User: The target is a SnoaL-like domain protein from Gammaproteobacteria.

Target sequence: MTDQIDTADHILELERMTSRLLATGDVDKMMEYMAEDVKLLNPGMELLVGNHHEKEGLEAARDTEGLDMSFQPTGAEISSSGDMAFAYGEISMKLPDGSQQTEKYVTIWRKKHGKWQVVLQARNANE

Starting nanobody sequence: DVQLVESGGGLVQPGGSLRLSCAASESYFFMYTMAWYRQGPGEQRELVAVIRPGGRADYADSVKGRFTISRDNAKNMVYLLMSNLRPEDTAVYYCNREDSGPWGQGTQVTVSS

In silico complex, binder last:
């Protein structure tokens, strides 16, 4: 019997997989990784609580012609207890007018009932 | 800084229609809940309609069934289609983010016989 051991590399794999889901526009699959009460710290906005906010934002981005958004994880660290982790990286965004925006981000992951979900996501615009 | 420019107002007779437009100068427009407000003579500004990033809308009871809010995220535009206008709809109309922001100059709608 082989147990899966949760490591920082496992968190990076989750980040890469959700990056691919963003790229294909599979919002419903993305939402499986978002805690119901996720905290969203988005540029220029007040704190949002609730994964319905993230779903609306992802759908709006996917459905906005000329908008392209991607993220690339850079690293992750996991707690000694193995039930909390953070990941960080960069976001690239092409706007409908052809201009570019870049951001850096952090996600906080929590393992609950054998399942990793994002409980906090912060984005900070580079400019 | 966000800039908001409302347009499309004018003088109409009762029962008429107008379409208001709001142009927003904002890179993250597609993420915001947007709203139309109005302020009649001697009245406080009141919420008329809201539209979420994905297009779901809610309306004040006084305008349900007569007004339609919509948005175009690629063009950073919000619209308010006003039908079956009444003298009570006379006001300066403003658009803004639901929870924030400086106000634009608004656009005057006058409904009179």
């Amino acid at each position: 019997m082989t147990d899966q051991i949760d490591t920082a590399d496992h968190i990076l794999e989750l980040e890469r997989m959700t990056s691919r889901l963003l790229a294909t526009g599979d919002v419903d699959k993305m939402m499986e990784y978002m805690a119901e009460d996720v905290k969203l710290l988005n540029p220029g906005m007040e704190l949002l609580v609730g994964n319905h906010h993230e779903k609306e934002g992802l759908e709006a981005a996917r459905d906005t012609e000329g908008l392209d958004m991607s993220f690339q994880p850079t690293g992750a660290e996991i707690s000694s207890s193995g039930d909390m982790a953070f990941a960080y990286g960069e976001i690239s965004m092409k706007l409908p007018d052809g201009s570019q925006q870049t951001e850096k981000y952090v996600t906080i992951w929590r393992k609950k009932h054998g399942k990793w979900q994002v409980v906090l996501q912060a984005r900070n615009a580079n400019e | 800084d966000v800039q908001l420019v409302e347009s499309g107002g004018g003088l109409v007779q009762p029962g008429g229609s107008l379409r208001l437009s709001c142009a927003a100068s904002e890179s993250y427009f597609f993420m915001y809940t947007m709203a139309w407000y109005r302020q009649g003579p001697g009245e406080q500004r009141e919420l008329v309609a809201v539209i979420r990033p994905g297009g779901r809308a809610d309306y004040a009871d006084s305008v349900k069934g007569r007004f339609t809010i919509s948005r175009d995220n690629a063009k950073n535009m919000v619209y308010l289609l006003m039908s079956n206008l009444r003298p009570e709809d006379t006001a300066v109309y403003y658009c803004n983010r639901e929870d924030s922001g400086p106000w634009g100059q608004g656009t005057q709608v006058t409904v009179s016989s």

Advisor: The structures and outcomes discussed here are a model's predictions, plausible but untested by experiment.

User: Round 1: does the swap Y28E make the nanobody bind better?

Advisor: No, predicted binding is far worse. Y28, in the binder's CDR1, rests against target P43, M93 and E103 and hydrogen-bonds to E103. With glutamate there, the model finds no reliable binding pose. Losing the ring and putting a negative charge beside E103 probably both hurt. The starting design remains the incumbent, the best so far.

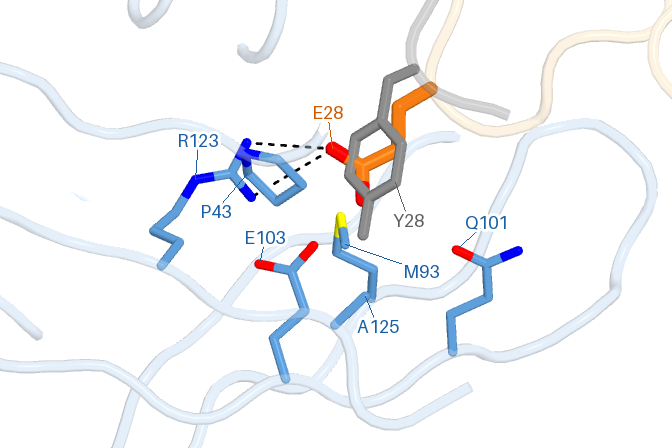
Y28E near target P43, M93 and E103, with the old side chain gray, the new one orange and target residues blue. Dashes in these pictures mark polar contacts in a single prediction; only those that persist from model to model count as bonds in the text.

User: Round 2: relative to the incumbent, would Y28N raise or lower binding?

Advisor: Lower it, by prediction, so the swap is dropped. Asparagine hydrogen-bonds to target E103 and R123, and binder Y32 gains a hydrogen bond to the backbone of target P43. However, the ring's packing disappears, and binder F30 loses touch with target M93. The added polar contacts apparently cannot replace that nonpolar surface.

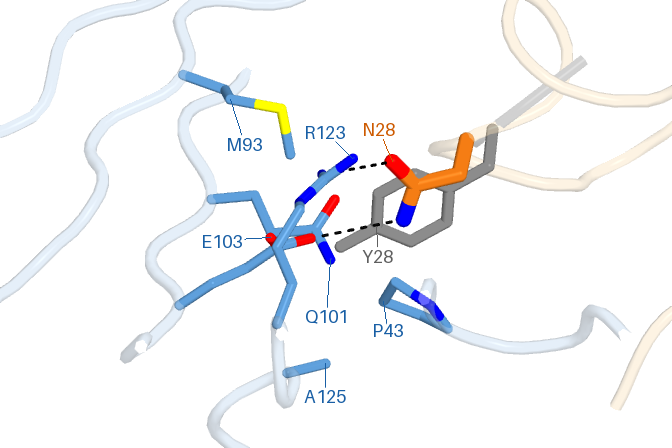
Y28N near target P43, M93, E103 and R123.

User: Round 3: is binding preserved, improved or reduced following Y28F, Y32F and A57T?

Advisor: Sharply reduced in the prediction, with no dependable pose. Two CDR1 tyrosines lose their hydroxyls: Y28, which bonds to target E103, and Y32, which leans on target M45. A57, in CDR2, has no lasting contact to lose. The E103 bond is a suspect, though this round cannot separate the swaps.

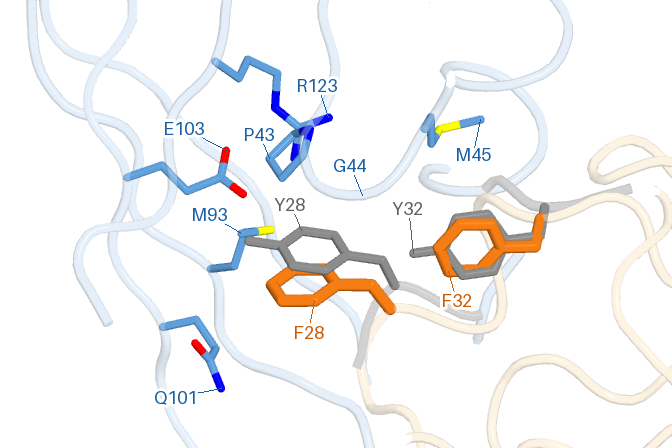
Y28F and Y32F near target P43, M45 and E103.

User: Round 4: do S27V and R52S make this a better or a worse binder?

Advisor: Neither; predicted binding stays comparable, and the incumbent stands. In CDR1, position 27 trades a hydrogen bond to target Q101 for packing against L95 and Q101. In CDR2, serine hydrogen-bonds to target E56, which R52 had rested against. That glutamate also gains a hydrogen bond from the binder's G54 backbone and a salt bridge with binder R56. These extra contacts bring no evident net benefit.

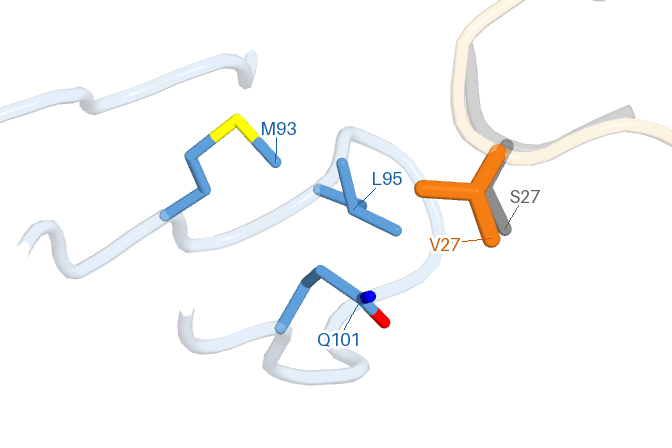
S27V near target M93, L95 and Q101.

User: Round 5: should I expect Y28F alone to boost binding?

Advisor: No, expect a steep decline. The model can no longer place the binder with confidence. Phenylalanine keeps the ring and lacks only the hydroxyl, which suggests that the hydrogen bond to target E103 is central. That fits the milder loss with asparagine, which still bonds to E103.

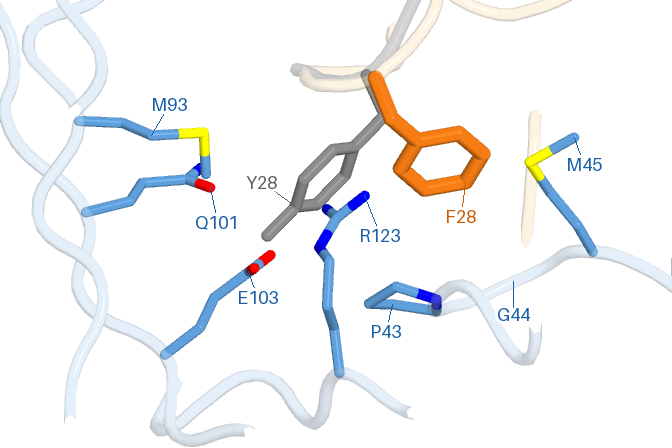
Y28F near target P43, M93 and E103.

User: Round 6: do Y28N and M31P make it bind better?

Advisor: No, it is predicted to bind far worse, without a settled pose. Besides the tyrosine ring, the binder gives up M31's contact with target M45. The result is poorer than with Y28N alone, perhaps because proline also constrains the CDR1 backbone.

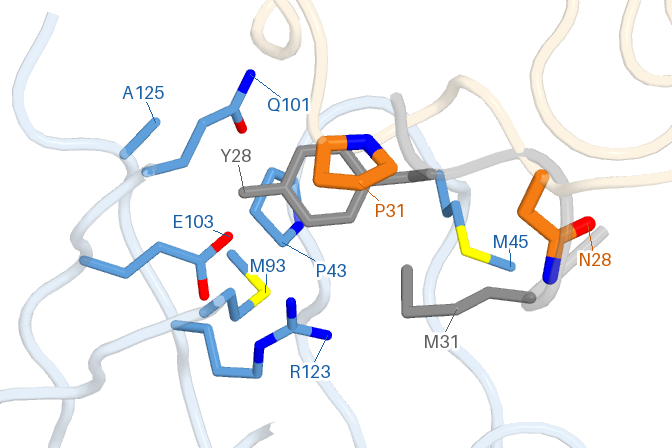
Y28N and M31P near target P43, M45 and E103.

User: Round 7: would Y28T, F30M and Y32F raise or lower binding?

Advisor: Lower it greatly, the model suggests, and no convincing pose emerges. Binder F30 normally sits against target A61, L67 and M93, a nonpolar patch. Removing its ring along with Y28's probably strips CDR1 of much of its grip, although no single swap can be blamed.

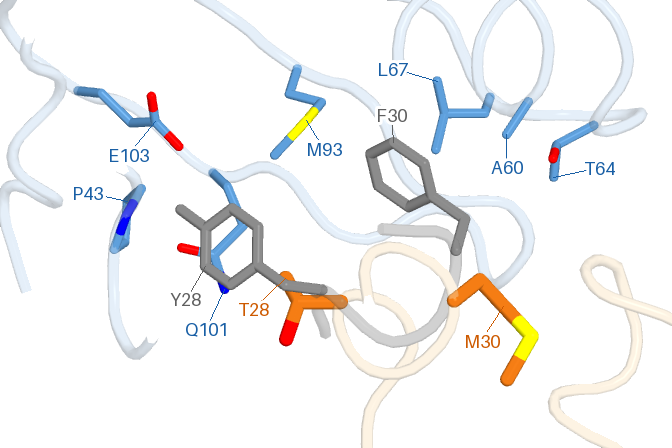
Y28T and F30M laid onto the incumbent's pose, near target L67, M93 and E103.

User: Round 8: is binding preserved, improved or reduced after S27R, Y28D and F30W?

Advisor: Heavily reduced, as modelled, and the binder's placement becomes uncertain. Aspartate would bring a negative charge toward target E103, tryptophan may crowd the patch that F30 fills, and arginine replaces the serine bonded to target Q101. Their separate effects are unresolved.

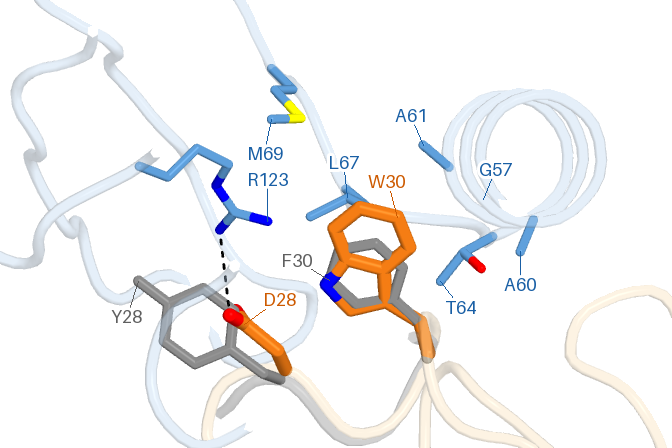
F30W and Y28D, with target A61, T64, L67 and R123.

User: Round 9: does F30H turn this into a better or a worse binder?

Advisor: A much worse one in the prediction, with no trustworthy pose. Histidine is aromatic, but smaller and more polar than phenylalanine. It probably suits the greasy surface of target A61, L67 and M93 poorly.

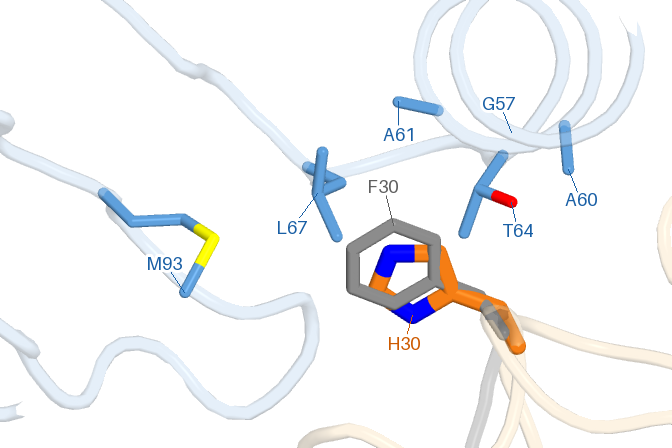
F30H laid onto the incumbent's pose, near target A61, L67 and M93.

User: Round 10: should I expect M31E, Y32F and S100G to boost binding?

Advisor: Yes, a boost is predicted, and this becomes the incumbent. Binder position 31 exchanges its contact with target M45 for a salt bridge to target R123. F32 still covers M45, so the tyrosine hydroxyl seems dispensable there. Position 100, in CDR3, makes no stable contact before or after. The salt bridge is the most visible explanation, but the gain belongs to the three swaps together.

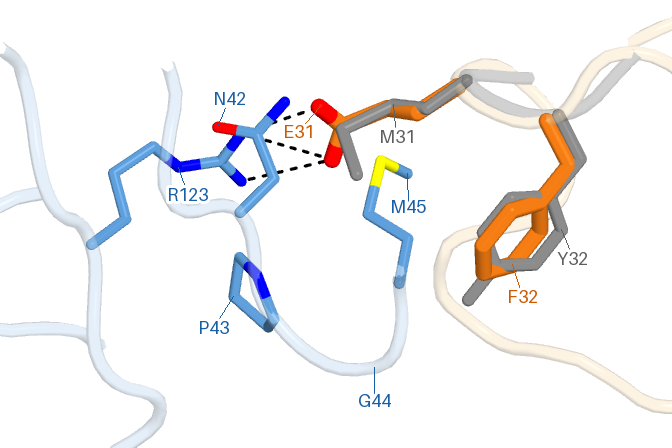
M31E and Y32F near target M45 and R123.

User: Round 11: do S27Q, E31A and P53M make the new incumbent bind better?

Advisor: No, computed binding is far worse, and the pose is unreliable. Alanine cannot keep the salt bridge to target R123, a plausible cost. In the incumbent, S27 only grazes target L95 and Q101, and P53 in CDR2 grazes target E56 and A60, but larger residues at either position could contribute too.

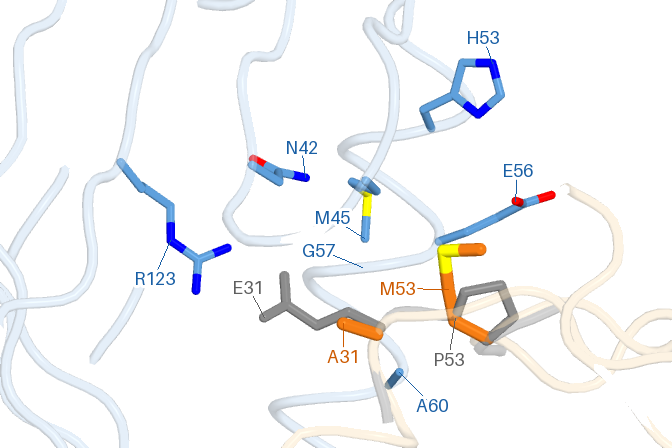
P53M and E31A laid onto the incumbent's pose, near target E56, A60 and R123.

User: Round 12: would P53R be expected to raise or lower binding?

Advisor: Lower it by a wide margin, according to the model. Arginine reaches target G57 and hydrogen-bonds to the backbone of target H53. Meanwhile, binder Y28 loses target P43, and binder F30 loses target A60 and M93. Fitting a long side chain in place of the compact proline seems to pull the CDR1 aromatics from their seats.

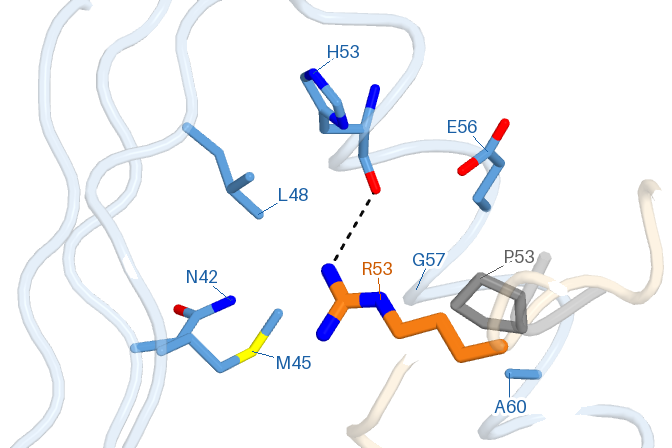
P53R near target H53, E56, G57 and A60.

User: Round 13: is binding preserved, improved or reduced following Y28R, P53H and R97E?

Advisor: Greatly reduced, in the prediction, with no clear binding mode. The swaps remove the tyrosine at target E103, the CDR2 proline, and the CDR3 arginine that hydrogen-bonds to the backbone of target G44. Earlier rounds make Y28R a likely culprit, so this says little about R97 itself.

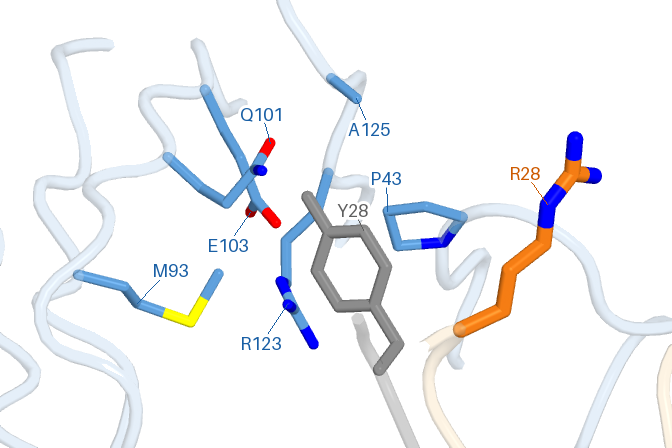
Y28R laid onto the incumbent's pose, near target P43, M93 and E103.

User: Round 14: do S27F, E31Y and D99K give a better or a worse binder?

Advisor: A far worse binder is predicted, one the model cannot position reliably. D99, in CDR3, lies near target E46, so lysine might relieve a repulsion. Any such benefit is outweighed, possibly by losing E31's salt bridge to target R123 or by adding two bulky rings to CDR1.

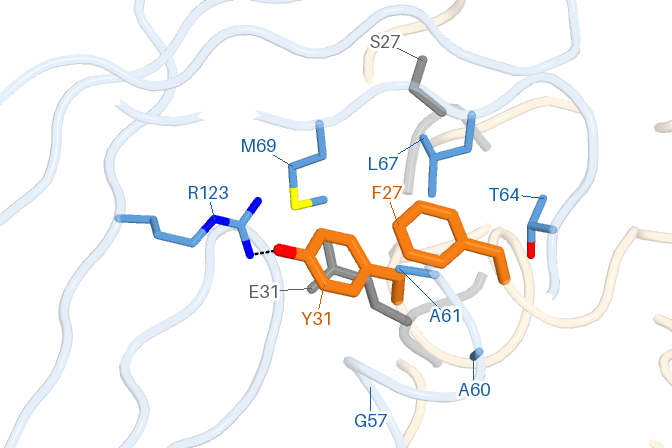
E31Y and S27F, with target A60, T64, L67 and R123.

User: Round 15: should I expect G54A to boost binding?

Advisor: Yes, expect a boost, and the swap joins the incumbent. Glycine only brushes target E56 and A60, whereas alanine nestles against E56 and hydrogen-bonds to it through its backbone. Binder R52 loses its salt bridge to that glutamate. Binder R56 now lies against it and pairs with target E59, though it also nears the like-charged target K55. The methyl group may steady CDR2 in a shape that fits this helix.

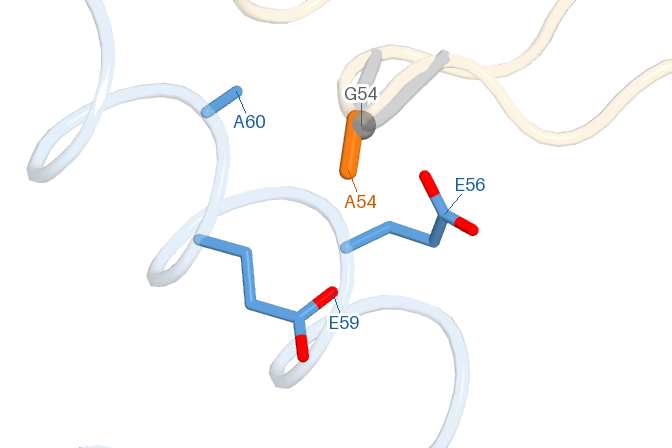
G54A near target E56, E59 and A60.

User: Round 16: does Y28N make this incumbent bind better?

Advisor: No, modelled binding is far worse. The tyrosine here touches target M93 and hydrogen-bonds to E103, and with asparagine no credible pose remains. The gains elsewhere apparently have not made Y28 expendable. The contacts do not explain why the loss is larger than in round 2.

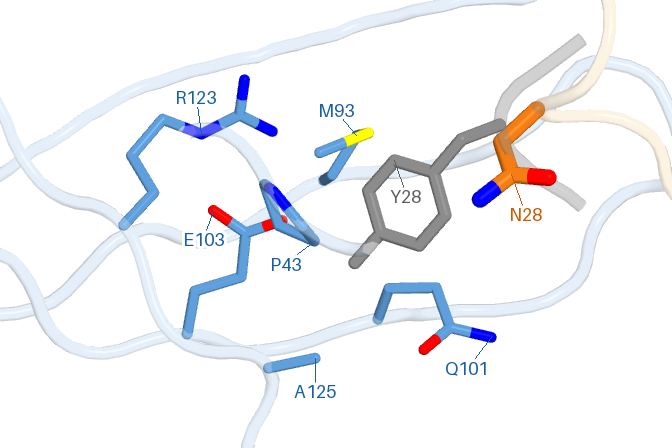
Y28N laid onto the incumbent's pose, near target M93, E103 and R123.

User: Round 17: would S27N and R56V raise or lower binding?

Advisor: Lower it, the prediction says, so neither is kept. Asparagine makes fuller contact with target L95 and Q101, but valine gives up the arginine's salt bridges to target E56 and E59. Binder P53 and A54 also lose their hold on E56, although binder R52 regains its salt bridge there. A loosened CDR2 is the likelier cause.

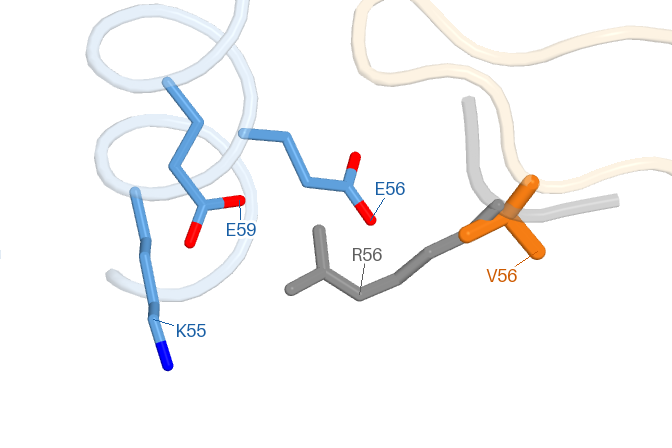
R56V near target K55, E56 and E59.

User: Round 18: is binding preserved, improved or reduced following S27R and R52S?

Advisor: Improved, as computed, and both swaps enter the incumbent. Where S27 hardly reaches the target, arginine lies along Q101, hydrogen-bonds to it and forms a salt bridge with target E127. S52 replaces R52's packing against target E56 with a hydrogen bond. R52S brought no net gain alongside S27V, which hints that R27 matters, but the background differed and neither swap is tested alone.

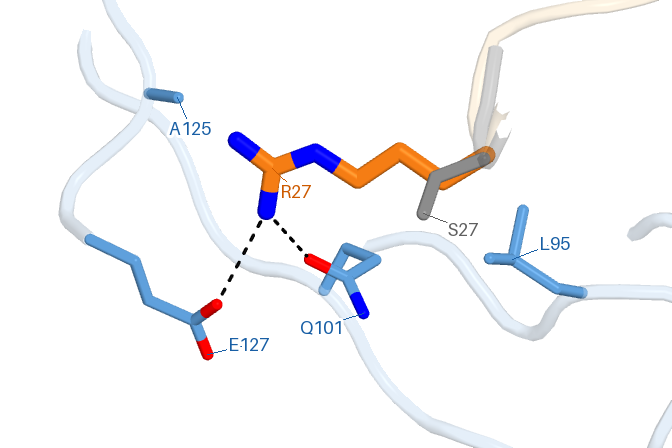
S27R near target L95, Q101 and E127.

User: Round 19: do P53R, A54R and D99N make it a better or a worse binder?

Advisor: A much worse binder, by prediction, so the incumbent stays. R53 forms a salt bridge with target E56 and bonds to the backbone of target H53, R54 pairs with target E59, and N99 just skims target E46. Yet binder Y28 loses target P43 and binder F30 loses target A60. As in round 12, new CDR2 contacts seem to come at the expense of CDR1 packing.

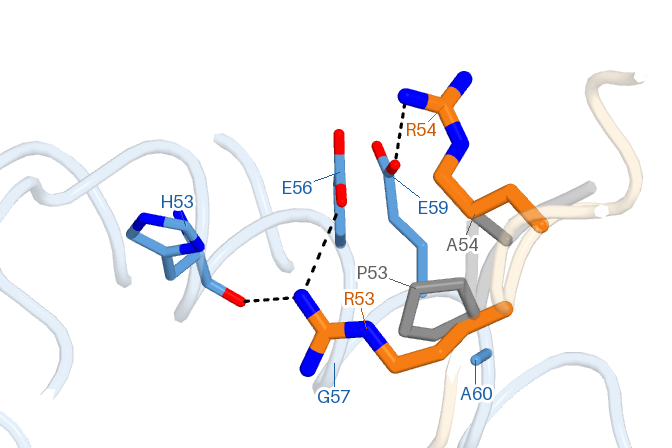
A54R and P53R near target H53, E56 and E59.

User: Which design is best overall?

Advisor: The incumbent from round 18, carrying S27R, M31E, Y32F, R52S, G54A and S100G. It is predicted to bind far better than the start, and its interface is modelled with confidence.

Final sequence: DVQLVESGGGLVQPGGSLRLSCAASERYFFEFTMAWYRQGPGEQRELVAVISPAGRADYADSVKGRFTISRDNAKNMVYLLMSNLRPEDTAVYYCNREDGGPWGQGTQVTVSS

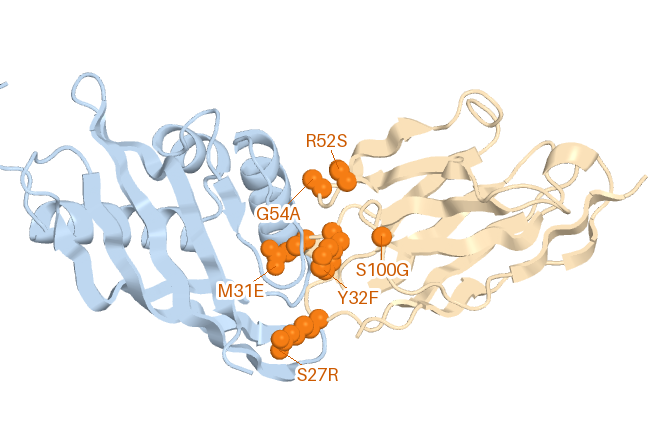
The final complex, with the target pale blue, the binder pale orange and the side chains that differ from the start as orange spheres.

User: What does this target want from a binder?

Advisor: The predictions favor an aromatic core in CDR1. Position 28 wants tyrosine, with its ring against target P43 and M93 and its hydroxyl available to E103. Position 30 wants phenylalanine for the nonpolar patch of target A60, A61, L67 and M93, and phenylalanine at 32 suffices to cover target M45. Around that core, the favored design matches charges, with binder E31 facing target R123 and binder R27 facing target E127, though each arrived with other swaps.

In CDR2, the predictions favor compact residues, S52, P53 and A54, against target E56, with binder R56 bridging to target E56 and E59. Framework N73 touches target T64 and CDR3's R97 bonds to the backbone of target G44, but neither is tested in isolation.

Avoid replacing Y28, even with phenylalanine, putting histidine at 30 or arginine at 53, and be wary of removing the charges at 31 and 56. In these models, extra hydrogen bonds and salt bridges do not pay when Y28 and F30 lose their packing.